User: The target is a PepSY domain-containing protein from Endozoicomonas.

Target sequence: MKKSNLVTSAALSAIIGMSTMLATGSAKAGDAPTSLSDDALSLLKAVEIARKHTGAEPLEAEREVEMGQAVYEIKLANKNGEEIETIIHAQTGEVILSKQRTGHDNDQVENALCASGISNGRYLSLKEAVKQSESEFGGKAWHVEMEDDHNKVSYEIELLNSRGQNIETRIDAIRPVSKS

Starting minibinder sequence: SHEPLYERVLAELAADPDFEGTEDEVRRVHDRLLRLLLSMGVNLAGFDPEEVFSYFHRTVRRFA

Predicted structure:
Amino acid sequence: MKKSNLVTSAALSAIIGMSTMLATGSAKAGDAPTSLSDDALSLLKAVEIARKHTGAEPLEAEREVEMGQAVYEIKLANKNGEEIETIIHAQTGEVILSKQRTGHDNDQVENALCASGISNGRYLSLKEAVKQSESEFGGKAWHVEMEDDHNKVSYEIELLNSRGQNIETRIDAIRPVSKS
Amino acid sequence: SHEPLYERVLAELAADPDFEGTEDEVRRVHDRLLRLLLSMGVNLAGFDPEEVFSYFHRTVRRFA
């Protein structure tokens, strides 16, 4: 096996920190999921289930494998910026666990501004950003995170294509002014 | 029986100064997670006991 089969490929150079706990439990540090095609639910479908279950705005979602089960861990924010964490089973769509934090460990003000910006149309929703990236790159997203970097609000998205290649991309969250 | 797993998770959370959940919530979340995994056909005995503990501890800590 090529030692750098993909570890150092140009496609993954921007993800040198891919040893994140975000990698599936089946992979060594730095490896993306090897296949998503057998999941009954896409990330987009799981996010919609979580949105309907909580009434809150999705800000982050990630596929993980735990105890041999593929799950989506989804972070949402309600209108007050309170964080809600929800785990959805990737095969059944069941809400395994869901909890609203009354937290101060999260950035409640920033969460509220992000959720409000999505609600009032200033920002693309997580769903819109993921749909755009899946269409552009021809893959299925397995991780998406909304980030606010003072002068940029964006979605960082990781996708797996049908060839097993992990693609990391960033989409500007600010909704373009429509020219119709 | 999965009581030794629960007892270990509870002991670790009780010793955690940053954990604010109650024992009743720890039991409830632990038992829900266990019940769901078993109903999905997961054989926990087939996994490394430390991996099982780590997953339950992390998850119960987050949701209790």

Expert: All structures and binding outcomes here are predictions from modeled interfaces, not measurements.

User: What happens if the binder has isoleucine in place of Leu44 and asparagine in place of Arg62?

Expert: Predicted affinity falls sharply, so the starting design remains the parent, the design each trial builds on and is compared with. Loop residue Leu44 rests against the target's Met67, while Arg62, in helix 3, forms salt bridges with the target's Glu73 and Glu85. Neutral asparagine cannot supply that charge pairing, a plausible cost, but the variant has no reliable placement to inspect.

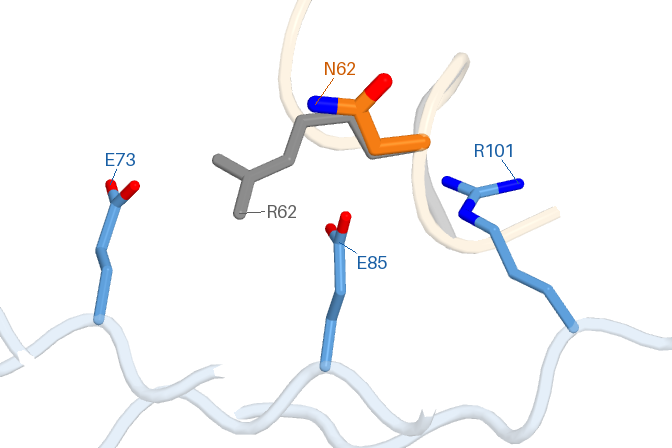
Asparagine in place of binder Arg62 near target Glu73, Glu85 and Arg101, with the old side chain gray, the new one orange and target residues blue. The close-ups each come from a single predicted structure, whose polar contacts are dashed; the discussion ignores those that don't recur across predictions.

User: How about serine in place of Leu37, asparagine in place of Leu44 and leucine in place of Glu51?

Expert: These are predicted to be very harmful and are dropped. The original residues, in helix 2, the following loop and helix 3 respectively, all surround the target's Met67. No convincing complex emerges, perhaps because small polar side chains at 37 and 44 give methionine poorer cover than leucines do.

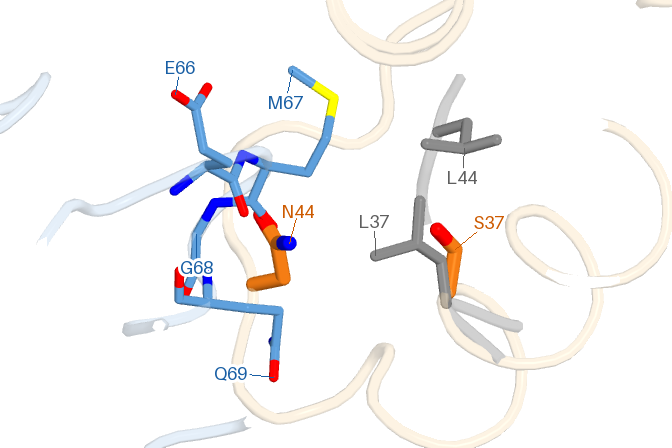
Serine and asparagine in place of binder Leu37 and Leu44, near target Glu66, Met67, Gly68 and Gln69.

User: What about tyrosine in place of His2 and phenylalanine in place of His30?

Expert: The pair is predicted to be helpful, and this variant becomes the parent. Neither position 2, in the opening loop, nor position 30, in helix 2, touches the target consistently before or after. The contacts therefore do not explain the gain, and neither substitution can be credited alone.

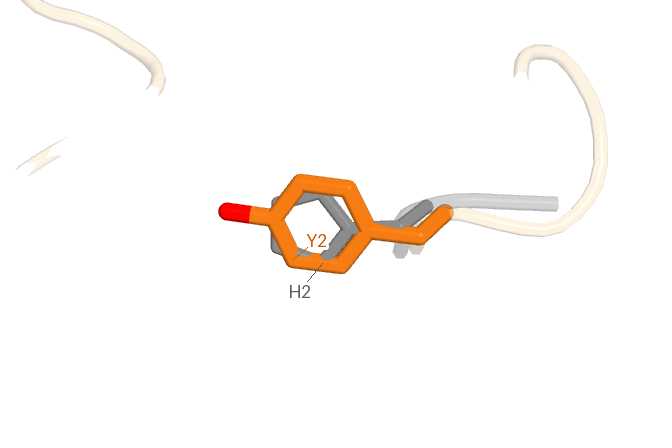
Tyrosine in place of binder His2, with no target residue near enough to show.

User: Suppose we put phenylalanine in place of Tyr55, isoleucine in place of Phe63 and valine in place of Ala64?

Expert: That is expected to hurt badly, leaving the parent unchanged. In helix 3, Tyr55 lies against the target's Glu66 and Met67, and Phe63 covers its strand residues Glu85, Ile87, Leu97 and Ser98. The backbone of terminal Ala64 hydrogen-bonds to target Lys99. The variant's position is uncertain, but isoleucine may be unable to span the surface that the flat ring covers.

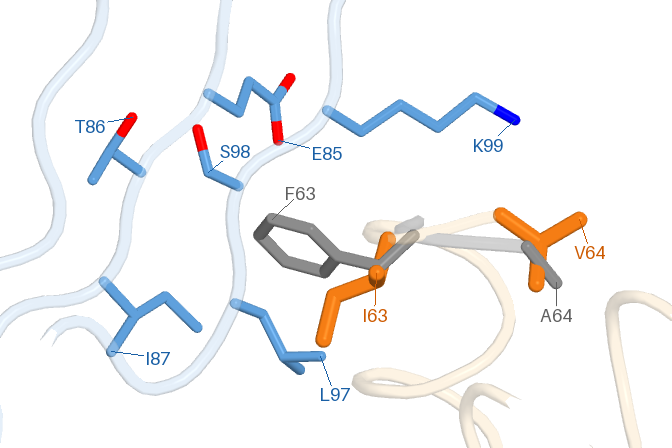
Isoleucine and valine in place of binder Phe63 and Ala64, near target Glu85, Ile87, Leu97, Ser98 and Lys99.

User: And arginine in place of Glu20, alanine in place of Tyr55 and lysine in place of Arg62?

Expert: Together they are predicted to destabilize the complex greatly, and the parent stays. No dependable binding mode appears. The binder's Glu20 is a loop residue without lasting target contact. Alanine removes the ring beside target Glu66 and Met67, while lysine keeps the positive charge but may not bridge target Glu73 and Glu85 as arginine's broad tip does.

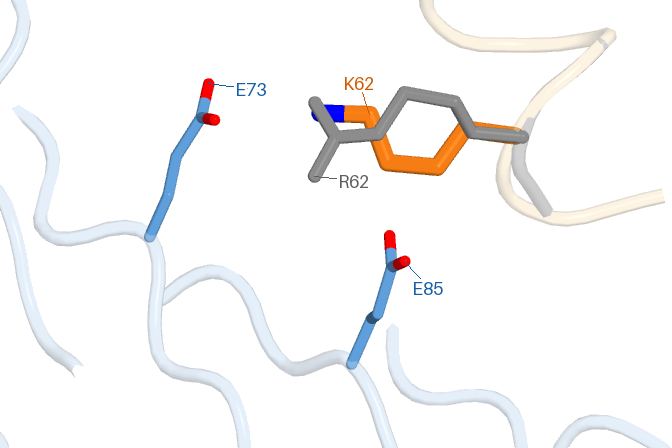
Lysine in place of binder Arg62, near target Glu73 and Glu85.

User: What comes of threonine in place of Val42, tryptophan in place of Phe47 and asparagine in place of Arg62?

Expert: Predicted affinity drops steeply, so none is kept. In the binder's loop, Val42 touches target Gln69 and Phe47 touches target Met67. Threonine adds polarity and tryptophan adds bulk, but without a credible pose their fit is unknown. Losing the salt bridges of the binder's Arg62 again could account for much of the decline.

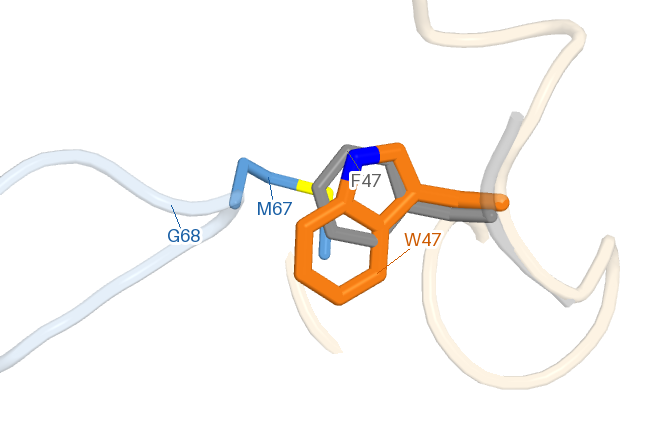
Tryptophan in place of binder Phe47, near target Met67 and Gly68.

User: How does the binder fare with glutamate in place of Arg32, glutamine in place of Glu51 and tryptophan in place of Tyr55?

Expert: This set is predicted to be strongly harmful and is discarded. From helix 2, Arg32 hydrogen-bonds to the target backbone at Val95 and Ile96. Glutamate cannot donate such bonds and might be repelled by nearby target Glu94. The other substitutions alter the side chains around target Met67, and the unresolved complex leaves their share unclear.

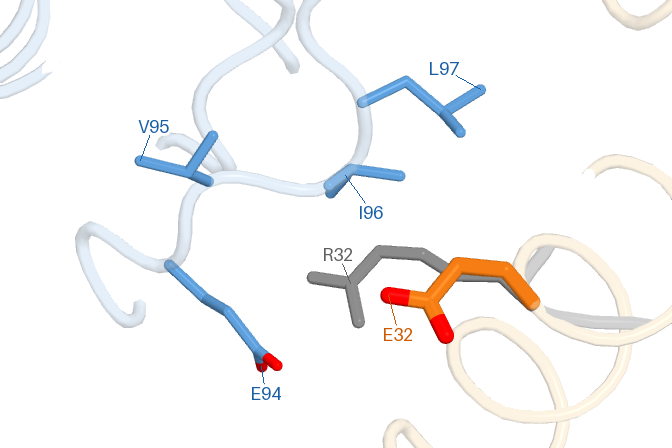
Glutamate in place of binder Arg32, near target Glu94, Val95, Ile96 and Leu97.

User: What of isoleucine in place of Glu51 and valine in place of Ala64?

Expert: They are expected to hurt a great deal, and the parent stands. The binder's Glu51 touches target Met67, and its Ala64 bonds to target Lys99 through backbone atoms that valine also has. Both new side chains branch close to the backbone, which might disturb helix 3 and its end, but no trustworthy pose supports that guess.

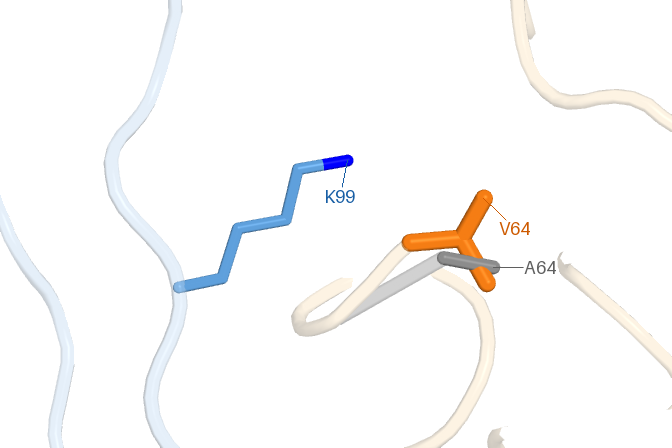
Valine in place of binder Ala64, near target Lys99.

User: What if we use arginine in place of Leu37 and phenylalanine in place of Val52?

Expert: A large fall in affinity is predicted, so both are left behind. Leu37 nestles against the target's Met67, which Val52 in helix 3 only grazes. The variant finds no well-defined position. Arginine may bring charge into a hydrophobic cluster, and phenylalanine may crowd it.

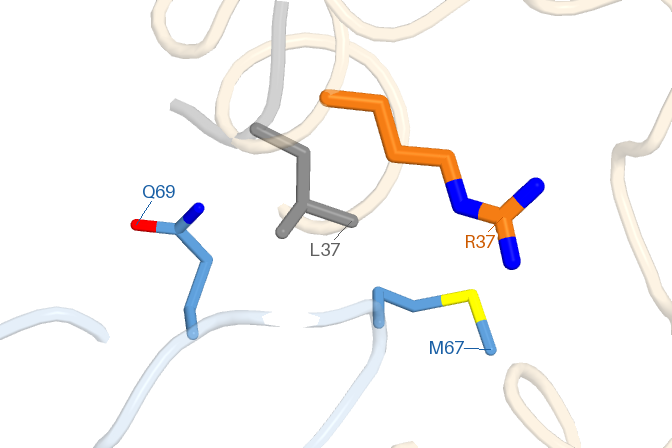
Arginine in place of binder Leu37, near target Met67 and Gln69.

User: How about leucine in place of Val29, glutamine in place of Leu44 and threonine in place of Ala64?

Expert: These are predicted to destabilize the complex severely and are not adopted. Val29 in helix 2 meets target Leu97, Leu44 meets target Met67, and Ala64 reaches target Lys99. The new contacts cannot be read reliably. Even isoleucine at 44 came with a loss earlier, so leucine's shape may matter as well as its hydrophobicity, though other substitutions accompany it each time.

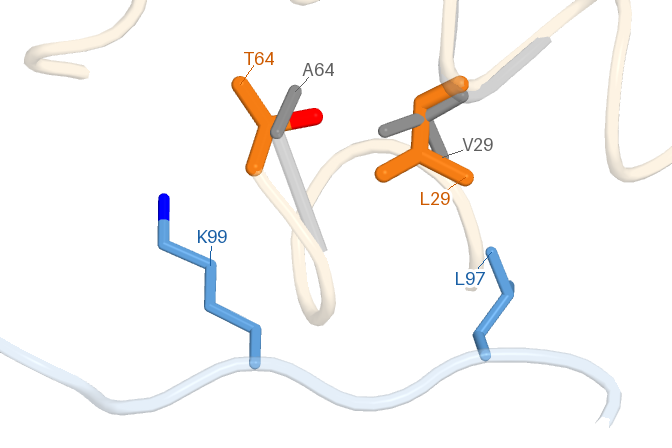
Leucine and threonine in place of binder Val29 and Ala64, near target Leu97 and Lys99.

User: What follows from tyrosine in place of Glu20, glutamine in place of Leu36 and glutamate in place of Met40?

Expert: Predicted affinity falls, and the parent is retained. In helix 2, Leu36 originally leans on target Ile96, and Met40 on target His89 and Ile96. The variant settles elsewhere: Gln36 touches target Leu113, while Glu40 contacts target Leu113 and Gly117, hydrogen-bonds to Asn120 and forms a salt bridge with Arg122. The binder's Tyr20 stays clear. Polar side chains probably suit the original patch poorly, and the new contacts apparently do not compensate.

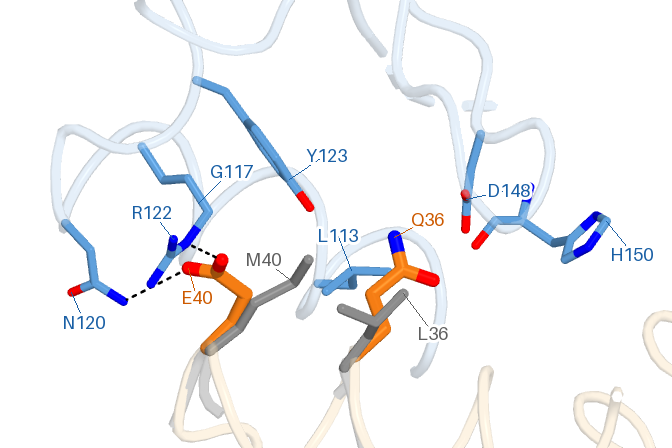
Glutamine and glutamate in place of binder Leu36 and Met40, near target Leu113, Gly117, Asn120 and Arg122.

User: And leucine in place of Arg32, methionine in place of Val52 and leucine in place of Tyr55?

Expert: This combination is predicted to be harmful, so it is set aside. The binder takes a different pose. Position 32 trades its bonds to the target backbone for contact with target Leu113, and Leu55 leaves target Glu66 and Met67 for Leu12 and Ile16. Met52 has no persistent partner. Arginine's hydrogen bonds and tyrosine's ring may both help hold the original orientation.

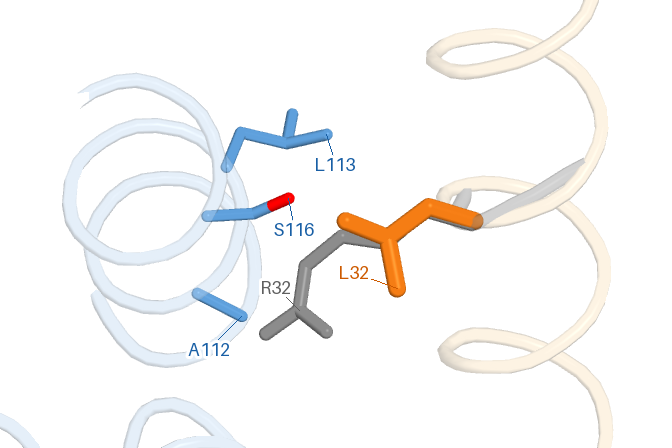
Leucine in place of binder Arg32, near target Ala112, Leu113 and Ser116.

User: What happens with lysine in place of Glu20, tyrosine in place of Phe47 and asparagine in place of Arg58?

Expert: The trio is expected to hurt substantially, and the parent carries on. The binder's Glu20 is off the interface, Phe47 adjoins target Met67, and Arg58 in helix 3 forms a salt bridge with target Glu66. Removing that positive charge is one possible cause, but no clear complex is modeled and the effects cannot be separated.

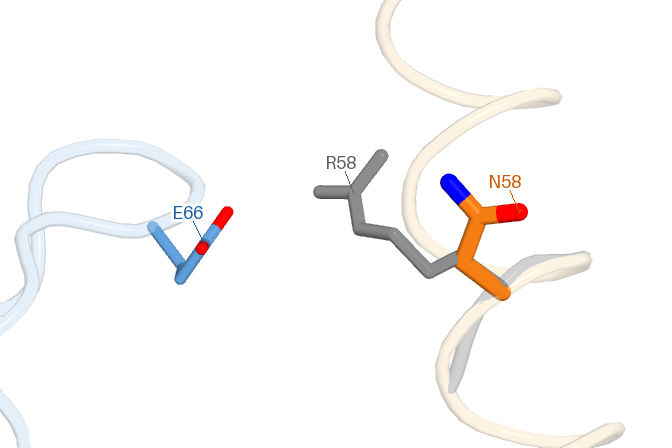
Asparagine in place of binder Arg58, near target Glu66.

User: Suppose it has tryptophan in place of Leu44, lysine in place of Arg58 and isoleucine in place of Phe63?

Expert: Predicted affinity plunges, so these are not carried forward. The binder's placement becomes unreliable. Tryptophan may be too bulky beside target Met67, and lysine may pair less well with target Glu66 despite keeping the charge. Isoleucine again removes the ring spanning target Ile87, Leu97 and their neighbors.

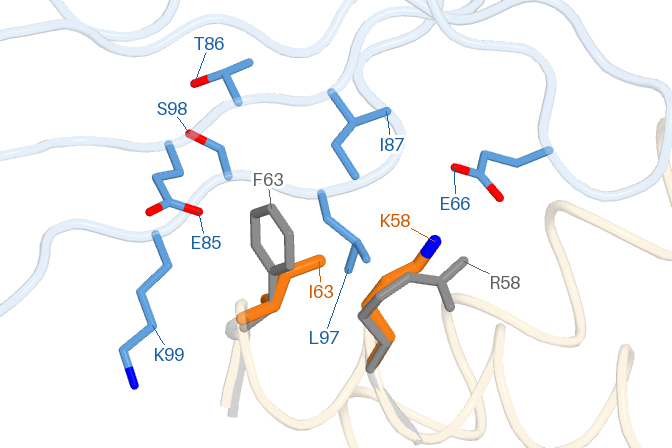
Lysine and isoleucine in place of binder Arg58 and Phe63, near target Glu66, Glu85, Ile87, Leu97 and Ser98.

User: What about asparagine in place of Arg32, glutamate in place of Leu36 and phenylalanine in place of Leu44?

Expert: These are predicted to be highly harmful, and the parent holds. With no settled pose, the reasons are tentative. Asparagine may be too short to reach the target backbone at Val95 and Ile96, glutamate puts charge against hydrophobic Ile96, and phenylalanine reshapes the cover over target Met67.

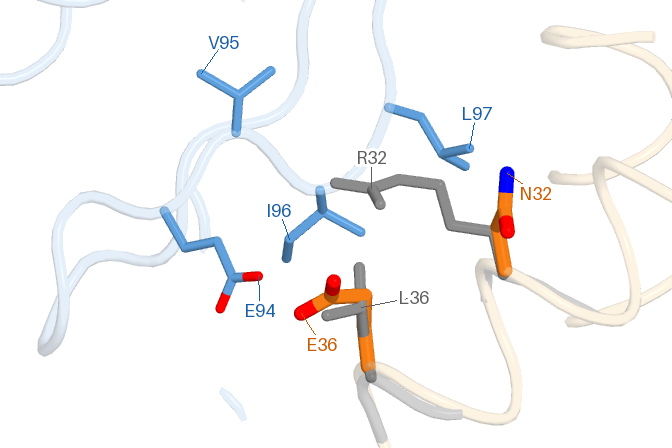
Asparagine and glutamate in place of binder Arg32 and Leu36, near target Glu94, Val95, Ile96 and Leu97.

User: What comes of phenylalanine in place of Leu36, aspartate in place of Asn43 and tyrosine in place of Phe47?

Expert: Predicted affinity rises sharply, making this the new parent. The pose shifts, and Phe36 keeps leucine's contact with target Ile96 while also reaching target Gln69 and His89. Tyr47 stays against target Met67 and adds hydrogen bonds to the backbone of Met67 and Gly68, presumably through its hydroxyl. Loop position 43 remains off the interface. The binder's Arg32 gains contact with target Ile96 as its Met40 loses it.

Broader packing and the added bonds plausibly contribute, though no substitution is isolated. Tyr47 also appeared in the unfavorable trial with Lys20 and Asn58, so its company evidently matters.

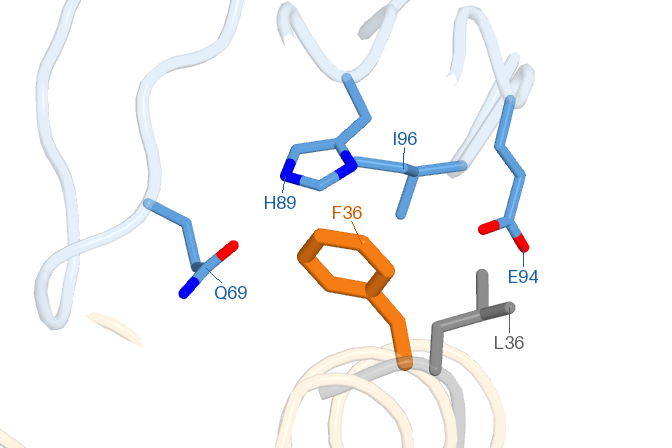
Phenylalanine in place of binder Leu36, near target Gln69, His89, Glu94 and Ile96.

User: Which design is best overall?

Expert: The one carrying Tyr2, Phe30, Phe36, Asp43 and Tyr47. It is predicted to bind far better than the starting design, with a confidently modeled interface.

Final sequence: SYEPLYERVLAELAADPDFEGTEDEVRRVFDRLLRFLLSMGVDLAGYDPEEVFSYFHRTVRRFA

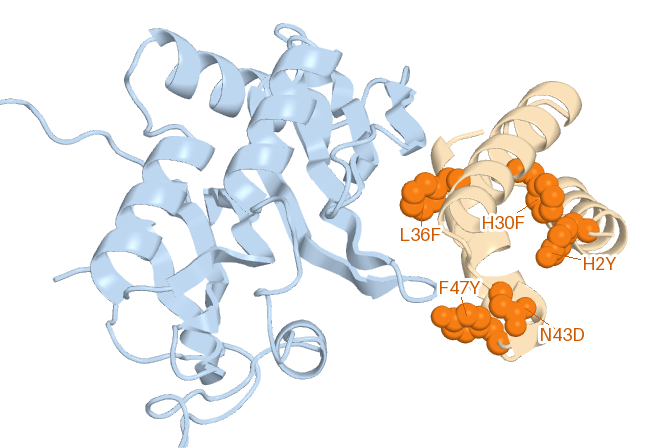
The whole final complex, with the target pale blue, the binder pale orange and side chains that differ from the start as orange spheres.

User: What does this target want from a binder?

Expert: The predictions favor enclosing the target's Met67 with binder Leu37, Leu44, Tyr47, Glu51 and Tyr55, with the tyrosine at 47 also bonding to that loop's backbone. Across the target's strands, they favor phenylalanines at binder positions 36 and 63, supported by nonpolar Val29, Met40 and Val42.

They also favor binder arginines: Arg32 for the target's Glu94 and its backbone at Val95 and Ile96, Arg58 for Glu66, and Arg62 for Glu73 and Glu85. The binder's small terminal Ala64 supplies a backbone bond to target Lys99.

They disfavor replacing those arginines, even with lysine at 58 or 62, putting polar residues at 36, 37 or 40, and altering Leu44, Tyr55, Phe63 or Ala64. Because every trial combines substitutions, these preferences are inferences from groups of changes.